# Side-chain changes in a minibinder against a Chloroflexota ester cyclase

The starting design was a 71-residue helical minibinder, modelled against an ester cyclase from Chloroflexota.

Target sequence: MVRWNPEKSDRRAGPYRRHWPSTSGRSNTVSTEENKAVVRRLMDALNDRVWPTGDLTAADPFISPSYMYHDPANPLTGREGFRRLVDLYRTAFPDTRFTIEDQIAEGDRVLTRMTARGTHTGPLMGIPASGRPIEVSVLSLMRVVGGQVVEEWERFDTAHLLAQIGALPAPGSAPPR

Starting design: MEDMSFEELLEELRKEVEKSDSPEAKKYEKNAKNIFKYGEENKDKFGGFSEEQIEELAKEMVIRIIKQFKN

In silico complex, binder last:
Amino acid sequence: MVRWNPEKSDRRAGPYRRHWPSTSGRSNTVSTEENKAVVRRLMDALNDRVWPTGDLTAADPFISPSYMYHDPANPLTGREGFRRLVDLYRTAFPDTRFTIEDQIAEGDRVLTRMTARGTHTGPLMGIPASGRPIEVSVLSLMRVVGGQVVEEWERFDTAHLLAQIGALPAPGSAPPR
Amino acid sequence: MEDMSFEELLEELRKEVEKSDSPEAKKYEKNAKNIFKYGEENKDKFGGFSEEQIEELAKEMVIRIIKQFKN
Repeated sequence: MVRWNPEKSDRRAGPYRRHWPSTSGRSNTVSTEENKAVVRRLMDALNDRVWPTGDLTAADPFISPSYMYHDPANPLTGREGFRRLVDLYRTAFPDTRFTIEDQIAEGDRVLTRMTARGTHTGPLMGIPASGRPIEVSVLSLMRVVGGQVVEEWERFDTAHLLAQIGALPAPGSAPPR
Repeated sequence: MEDMSFEELLEELRKEVEKSDSPEAKKYEKNAKNIFKYGEENKDKFGGFSEEQIEELAKEMVIRIIKQFKN
């Protein structure tokens, strides 16, 4: 039986050169480290500019005009969509700080595990301020193109957040008296 | 319960709240109503939650509270 020798298949560098790495004057493919850095700079803008000052536009350099926030029932679009989402949580928790706990990246996608910490001193969707602290684990998957976030999928435990501020009973707690 | 309307769930919760006479249960009921009202008041805002999303959140809150009474 004659074994096929892939080294003698002579497209001499053709497939590998065409596939990897793909750079064409202006980078169409950036490293995963560059994509992680974009997300870190976005989070820095949120921590250092957006939340402390209320300047919702400070994140715009990192958000694509075509940004899509994927919610199965209600996707938000554009920079305005991103700002409205941020404004909702900033109104309720104006002292929020985000800490990146871990980042994993492949291709144009960055998964960030972070902790959001703050104090419930403003209204949240009609729930009046409780004064209680919050600490929420958040997973955010972001697609980064051209140094900007173009898509985001985000998950955190909403019921846990509502329980922390006293808006819901904690899971497994005794019935209210 | 998951196939009940929000109004039907609220009525069941109201009965449980009246039976318990619990200030915390009354607070939870008020919070669910506030979220529902928020959805009604903001249904026309671009990039916000739809009225359907807010209703589903409010229903999930009410279901969770009712389950606490039946725990």

The binder met the target mainly through its second and third helices. On helix 2, Y28 lay against target A167, L168, P169 and P176, while N31, N34, I35 and Y38 lined the target loop running from M125 to I127. Binder K27 and N34 made hydrogen bonds to the backbone of target G166 and G126, respectively.

On helix 3, M61 rested against target L162 and L168, and Q53 hydrogen-bonded to target D71. Near the binder's end, Q68 and F69 met the target's proline-rich tail, with Q68 hydrogen-bonding to target S173.

All structures and binding effects described here came from computational prediction, with no experimental measurement behind them. Each round changed the binder and compared the result with the baseline, the best design up to that point.

## Round 1: Y38W/S50F/Q53A

Y38W/S50F/Q53A outperformed the starting design in silico and became the baseline. In helix 2, Y38 had reached only target M125, whereas the larger tryptophan also covered L88 and G126. In helix 3, S50 had grazed target N74, and Q53 had bonded to D71 and touched A73; neither replacement kept a steady contact. Elsewhere, binder F46 gained target R84, and binder S22 lost target R177.

The broad indole ring on a greasy patch was the likeliest source of the gain, though the changes were not tested separately. The design improved despite giving up the hydrogen bond to D71.

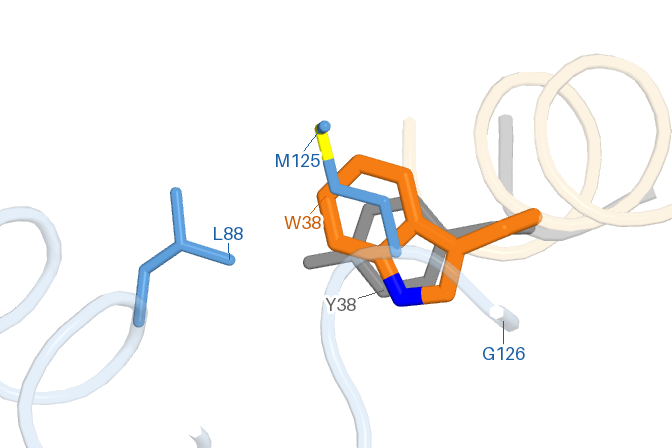
Y38W beside target L88, M125 and G126, with the old side chain in gray, the new one in orange and target residues in blue. Dashes in these pictures mark polar contacts in a single prediction; the text follows the consensus of the predictions, so the two can differ.

## Round 2: E24T/Y28R/L57Y

With E24T/Y28R/L57Y, the design was expected to be a much weaker binder, and the baseline stood. The model could not place this variant reliably, so only the old contacts offered clues. In helix 2, E24 had skimmed target P176 and Y28 had covered A167, L168 and P169. In helix 3, L57 had leaned on target T158.

Arginine may have brought an unwelcome charge to a nonpolar surface, or tyrosine may have been too bulky at 57. Neither could be singled out.

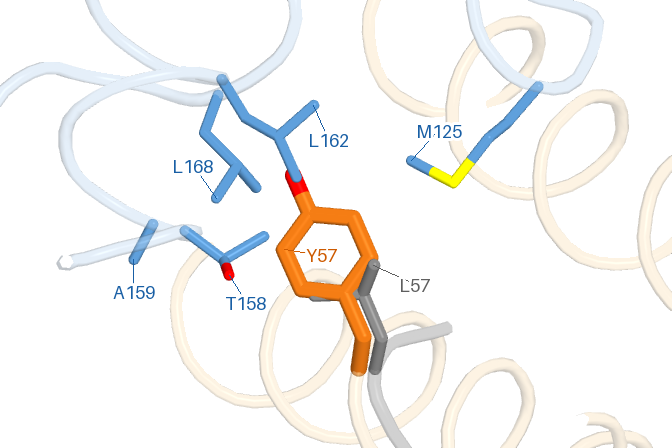
L57Y, overlaid on the earlier design's pose, near target M125, T158, A159, L162 and L168.

## Round 3: N31D/K45P/Q68R

N31D/K45P/Q68R underperformed in silico and was dropped. Its position on the target was uncertain. In the baseline, binder N31 had touched target I127 and A167, K45 had brushed R84, and Q68 had met P169 while hydrogen-bonding to S173.

Each change carried a plausible cost. Aspartate and arginine introduced charges beside largely nonpolar residues, and proline, which lacks a backbone NH, could have distorted helix 2.

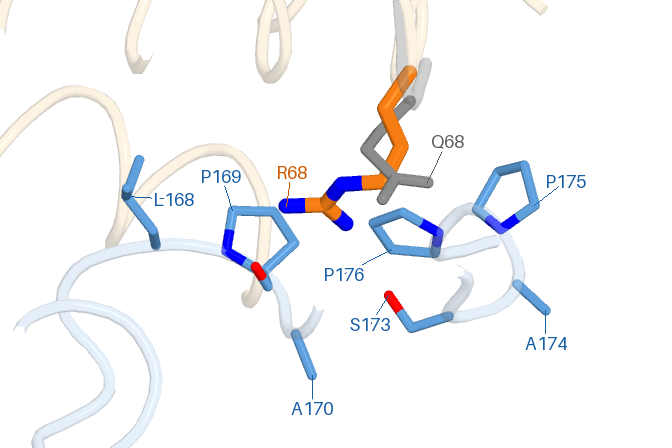
Q68R, overlaid on the earlier design's pose, near target L168, P169, S173 and P176.

## Round 4: N31E/L57I/F69Y

A weaker binder was expected from N31E/L57I/F69Y, which left the baseline in place. Again no dependable complex emerged. The changes replaced the binder residues facing target I127 and A167 (N31), T158 (L57) and P176 (F69).

Glutamate was the second acid tried at 31, and the result fitted a penalty for stripping water from a charge there. However, isoleucine's branching near the helix backbone or tyrosine's added hydroxyl could also have contributed.

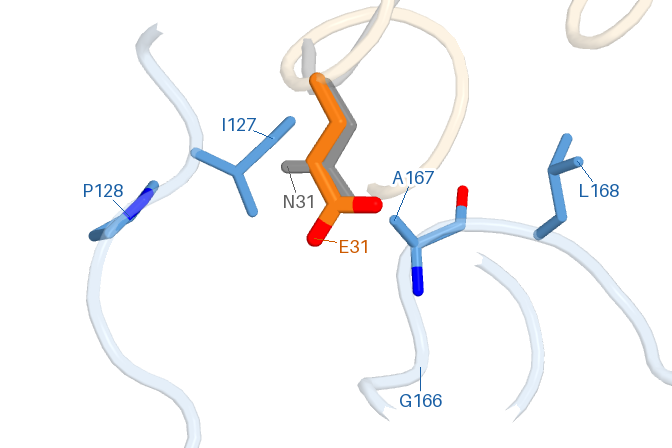
N31E, overlaid on the earlier design's pose, near target I127, P128, G166 and A167.

## Round 5: I35V

The single change I35V outperformed the baseline in silico and was carried forward. Isoleucine in helix 2 had touched target M125, I127 and L162, while valine, one carbon smaller, kept only I127. Binder K27 also came close to target R132, an unfavorable pairing of like charges.

These contacts did not explain the improvement. Perhaps the smaller side chain let the helix settle more comfortably against the loop.

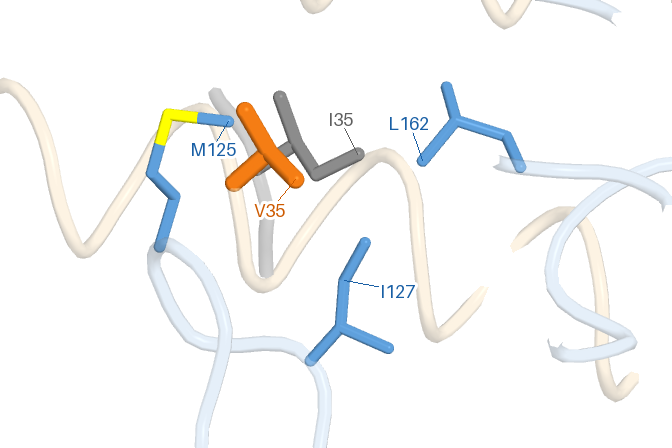
I35V beside target M125, I127 and L162.

## Round 6: Y28L/F49K

Y28L/F49K was expected to be a stronger binder and took over as the baseline. Leucine at 28 kept tyrosine's contacts with target A167, L168 and P169, showing that this surface needed no aromatic ring. In helix 3, F49 had lain against target P75 and L76, but lysine only grazed A73.

Nearby, binder F46 picked up target L76, and F50 formed a backbone-to-backbone hydrogen bond with target A73. Binder R64 moved from target A159 to L168, N31 lost A167, and K27 drew away from R132. The gain may have come from this resettling, but could not be assigned to either change.

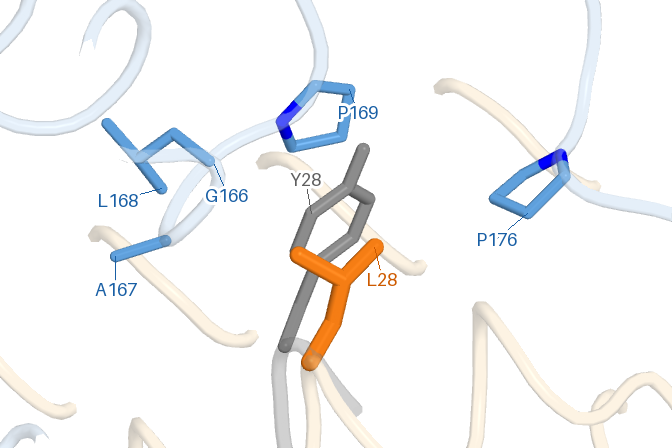
Y28L beside target A167, L168, P169 and P176.

## Round 7: N34S/M61H

N34S/M61H underperformed badly in silico and was not kept. No trustworthy binding arrangement was found. Binder N34 had rested on target G126 and bonded to its backbone, while M61 had fitted among target L162, A167 and L168.

Serine might have been too short to reach the loop. The stronger suspect was histidine, a rigid, polar ring replacing a flexible, nonpolar chain in hydrophobic surroundings, although this pair could not prove it.

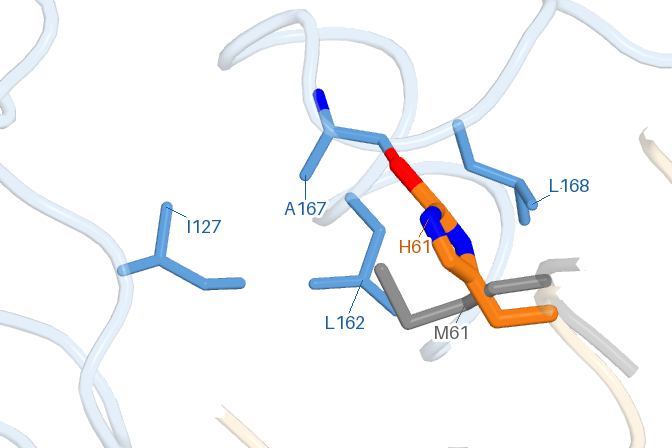
M61H beside target I127, L162, A167 and L168.

## Round 8: N34P/A53I

The pair N34P/A53I gave what was expected to be a far weaker binder, so the baseline was retained. The model found no convincing placement for it. Proline removed the side chain that had bonded to target G126 and probably disturbed the middle of helix 2. In helix 3, A53 had only skimmed target A73, but isoleucine may still have been too large for the gap. Their separate effects remained unknown.

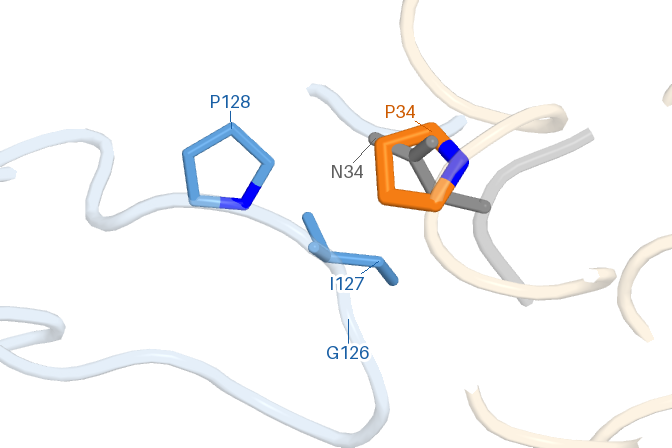
N34P beside target G126, I127 and P128.

## Round 9: V35A

On its own, V35A underperformed the baseline by a wide margin in silico and was discarded. Valine had sat against target I127, whereas alanine lost that contact and only brushed M125. Neighboring binder N34 also lost its hydrogen bond to target G126.

Together with round 5, this suggested a narrow size preference at 35. Isoleucine seemed a little too large, and alanine too small to support the loop.

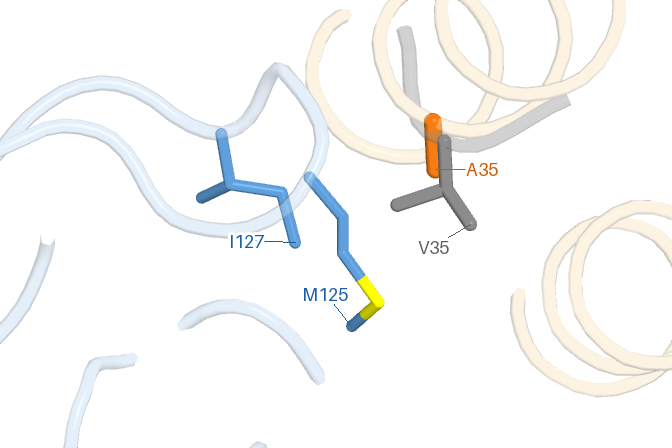
V35A beside target M125 and I127.

## Round 10: W38F/K49F/F50S

W38F/K49F/F50S was expected to be a weaker binder and was set aside. Phenylalanine at 38 kept target M125 but lost L88 and G126. The restored F49 touched target N74, while serine at 50 lost the backbone bond to A73 and only grazed A73 and N74. Binder K45 lost a backbone hydrogen bond with target R84, and binder L28 gained target P176.

Like the original tyrosine, phenylalanine covered less of the patch than tryptophan. That supported the reading of round 1, but position 50 had changed both times and could have shared responsibility.

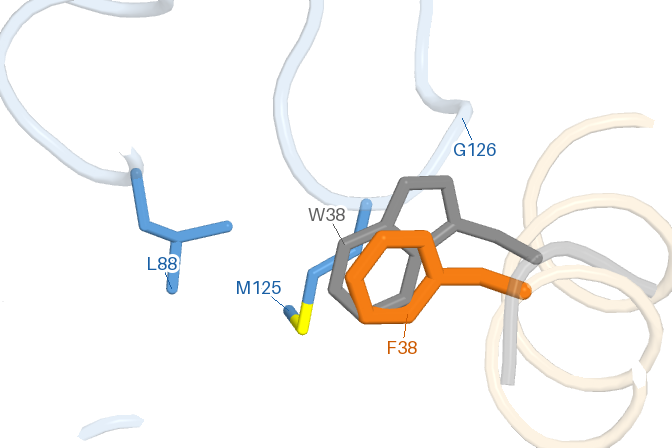
W38F beside target L88, M125 and G126.

## Round 11: N31H/W38I

In silico, N31H/W38I underperformed severely, and the baseline was unchanged. The variant could not be positioned with any certainty. In helix 2, N31 had touched target I127, and W38 had spanned L88, M125 and G126.

Isoleucine was hydrophobic but probably lacked the reach and flat face to cover that span. Histidine may also have crowded I127. This was another setback involving position 31, which had never been changed alone.

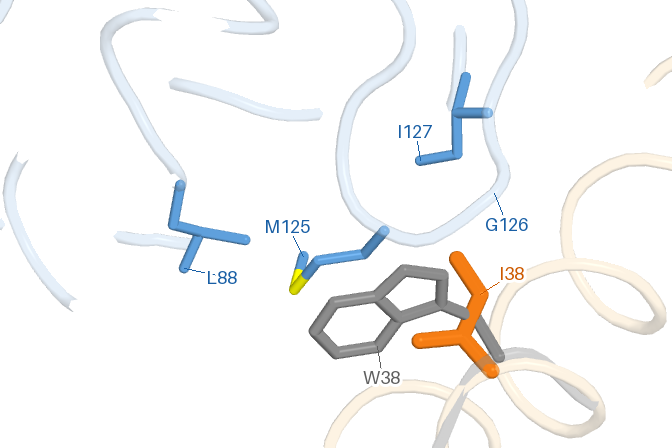
W38I, overlaid on the earlier design's pose, near target L88, M125, G126 and I127.

## Round 12: S22W/F50H

S22W/F50H performed about as well as the baseline in silico and was not adopted. S22, in a binder loop, had held no steady contact, while tryptophan reached target P169, P175 and P176. Histidine at 50 preserved the contact with target N74 and the backbone bond to A73. Binder N31 regained target A167, and F69 gained P175.

The extra contacts brought no net predicted benefit. Either a ring on this peripheral loop added little, or the two changes offset each other.

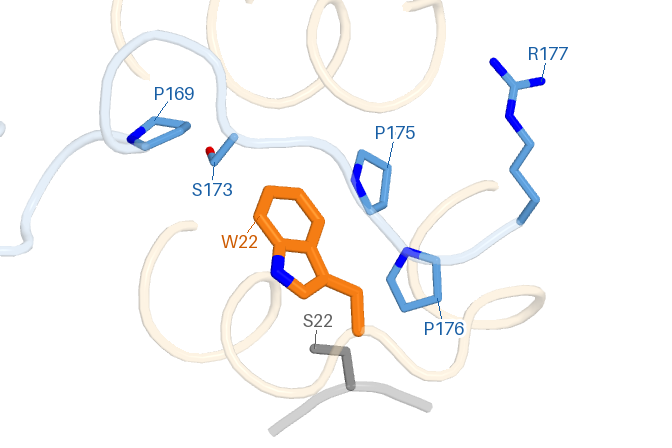
S22W beside target P169, P175 and P176.

## Round 13: M61Q

M61Q alone was expected to make a much weaker binder and was rejected. Methionine in helix 3 had contacted target L162, A167 and L168. Glutamine kept L168 and formed a hydrogen bond to the backbone of A167, but lost L162.

Because the two side chains are similar in length, polarity was the likely problem. The new bond apparently did not repay the cost of placing an amide among leucines, which also fitted the histidine result in round 7.

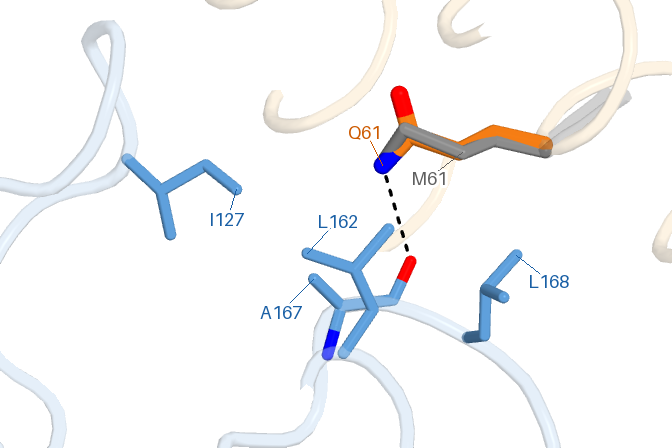
M61Q beside target I127, L162, A167 and L168.

## Round 14: Q68Y

With Q68Y, the design outperformed the baseline in silico and replaced it. By this stage, glutamine near the end of helix 3 touched only target P169. Tyrosine kept that contact and extended along S173, A174 and P175, and binder F69 also gained P175.

Aromatic rings stack well against proline, which probably explained the gain. Tryptophan at 22 had reached the same tail without net benefit, so the ring's placement may have mattered too.

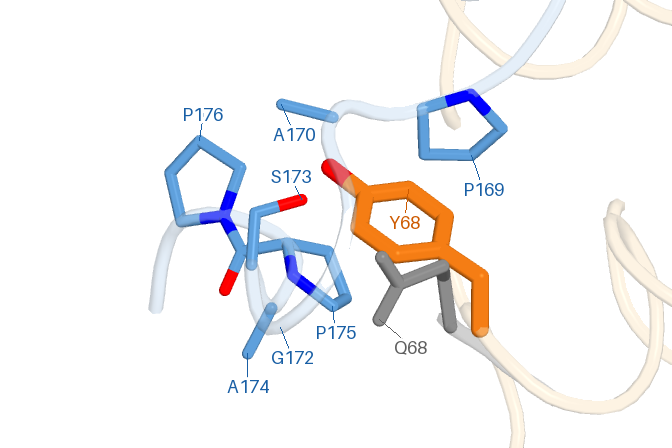
Q68Y beside target P169, S173, A174 and P175.

## Round 15: N34I

N34I was expected to bind about as strongly as the baseline, which therefore stayed. Isoleucine in helix 2 could not make asparagine's hydrogen bond to target G126, but it still touched that residue and added I127.

Nonpolar contact apparently compensated for the bond. Its loss alone was therefore unlikely to explain the large setbacks in rounds 7, 8 and 9.

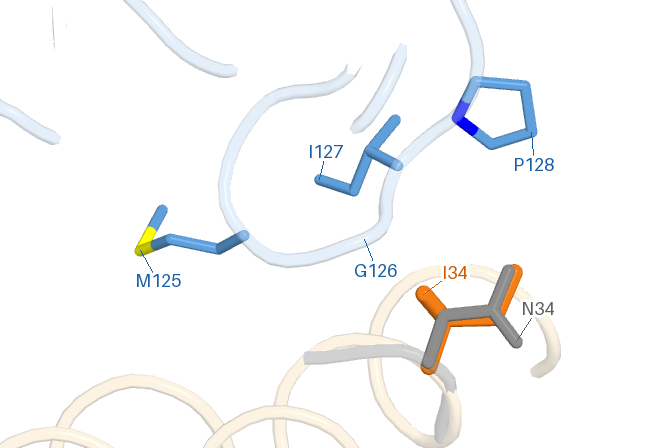
N34I beside target M125, G126, I127 and P128.

## Round 16: L28E

L28E strongly underperformed in silico and was not carried forward. Leucine in helix 2 had covered target A167, L168 and P169, and glutamate kept only L168 and P169.

The carboxylate probably paid to shed water without finding a compensating partner. Tyrosine and leucine had both been accommodated here, whereas glutamate, and arginine in combination, had fared poorly, pointing to a preference for uncharged, hydrophobic side chains.

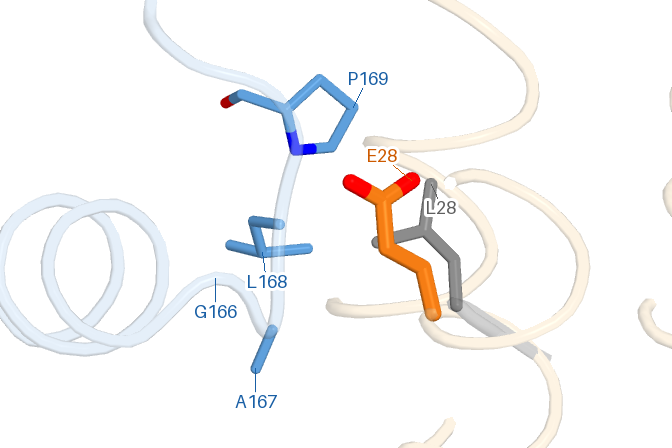
L28E beside target G166, A167, L168 and P169.

## The final design and what this target wants

The best design was the round 14 baseline, carrying Y28L/I35V/Y38W/F49K/S50F/Q53A/Q68Y. It was expected to be a far stronger binder than the starting design, and its interface was predicted with confidence.

Final design: MEDMSFEELLEELRKEVEKSDSPEAKKLEKNAKNVFKWGEENKDKFGGKFEEAIEELAKEMVIRIIKYFKN

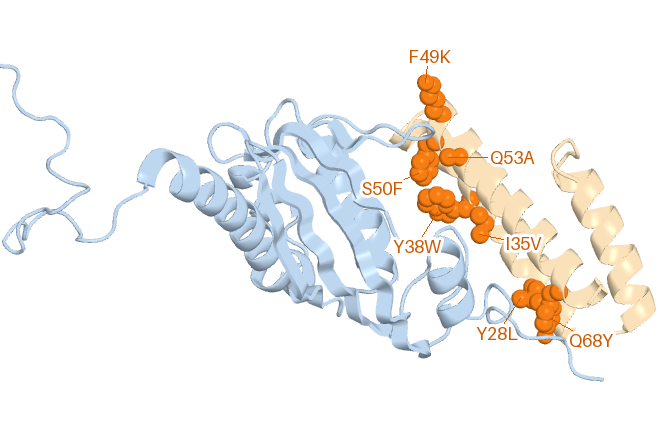
The whole final complex, with the target in pale blue, the binder in pale orange and side chains that differ from the start as orange spheres.

The predictions favored well-fitted hydrophobic side chains along helices 2 and 3. Single changes gave the clearest evidence: leucine over glutamate at binder 28, against target A167 to P169; valine at 35, against target I127; methionine over glutamine at 61, against target L162 and L168; and tyrosine at 68, along the proline-rich tail. Tryptophan at 38, spanning target L88, M125 and G126, was favored too, though only in combined changes.

Binder F46 and F50 supported the edge of the site near target L76, R84 and N74. Position 34 accepted asparagine or isoleucine, and histidine appeared tolerable at 50.

The predictions argued against a charge at binder 28, a polar side chain at 61 and shrinking 35 to alanine. More tentatively, they disfavored acids at 31, smaller side chains at 38 and proline within helix 2. Added contacts or hydrogen bonds did not reliably help; the favored designs matched side-chain size and nonpolar character to each part of the target's surface.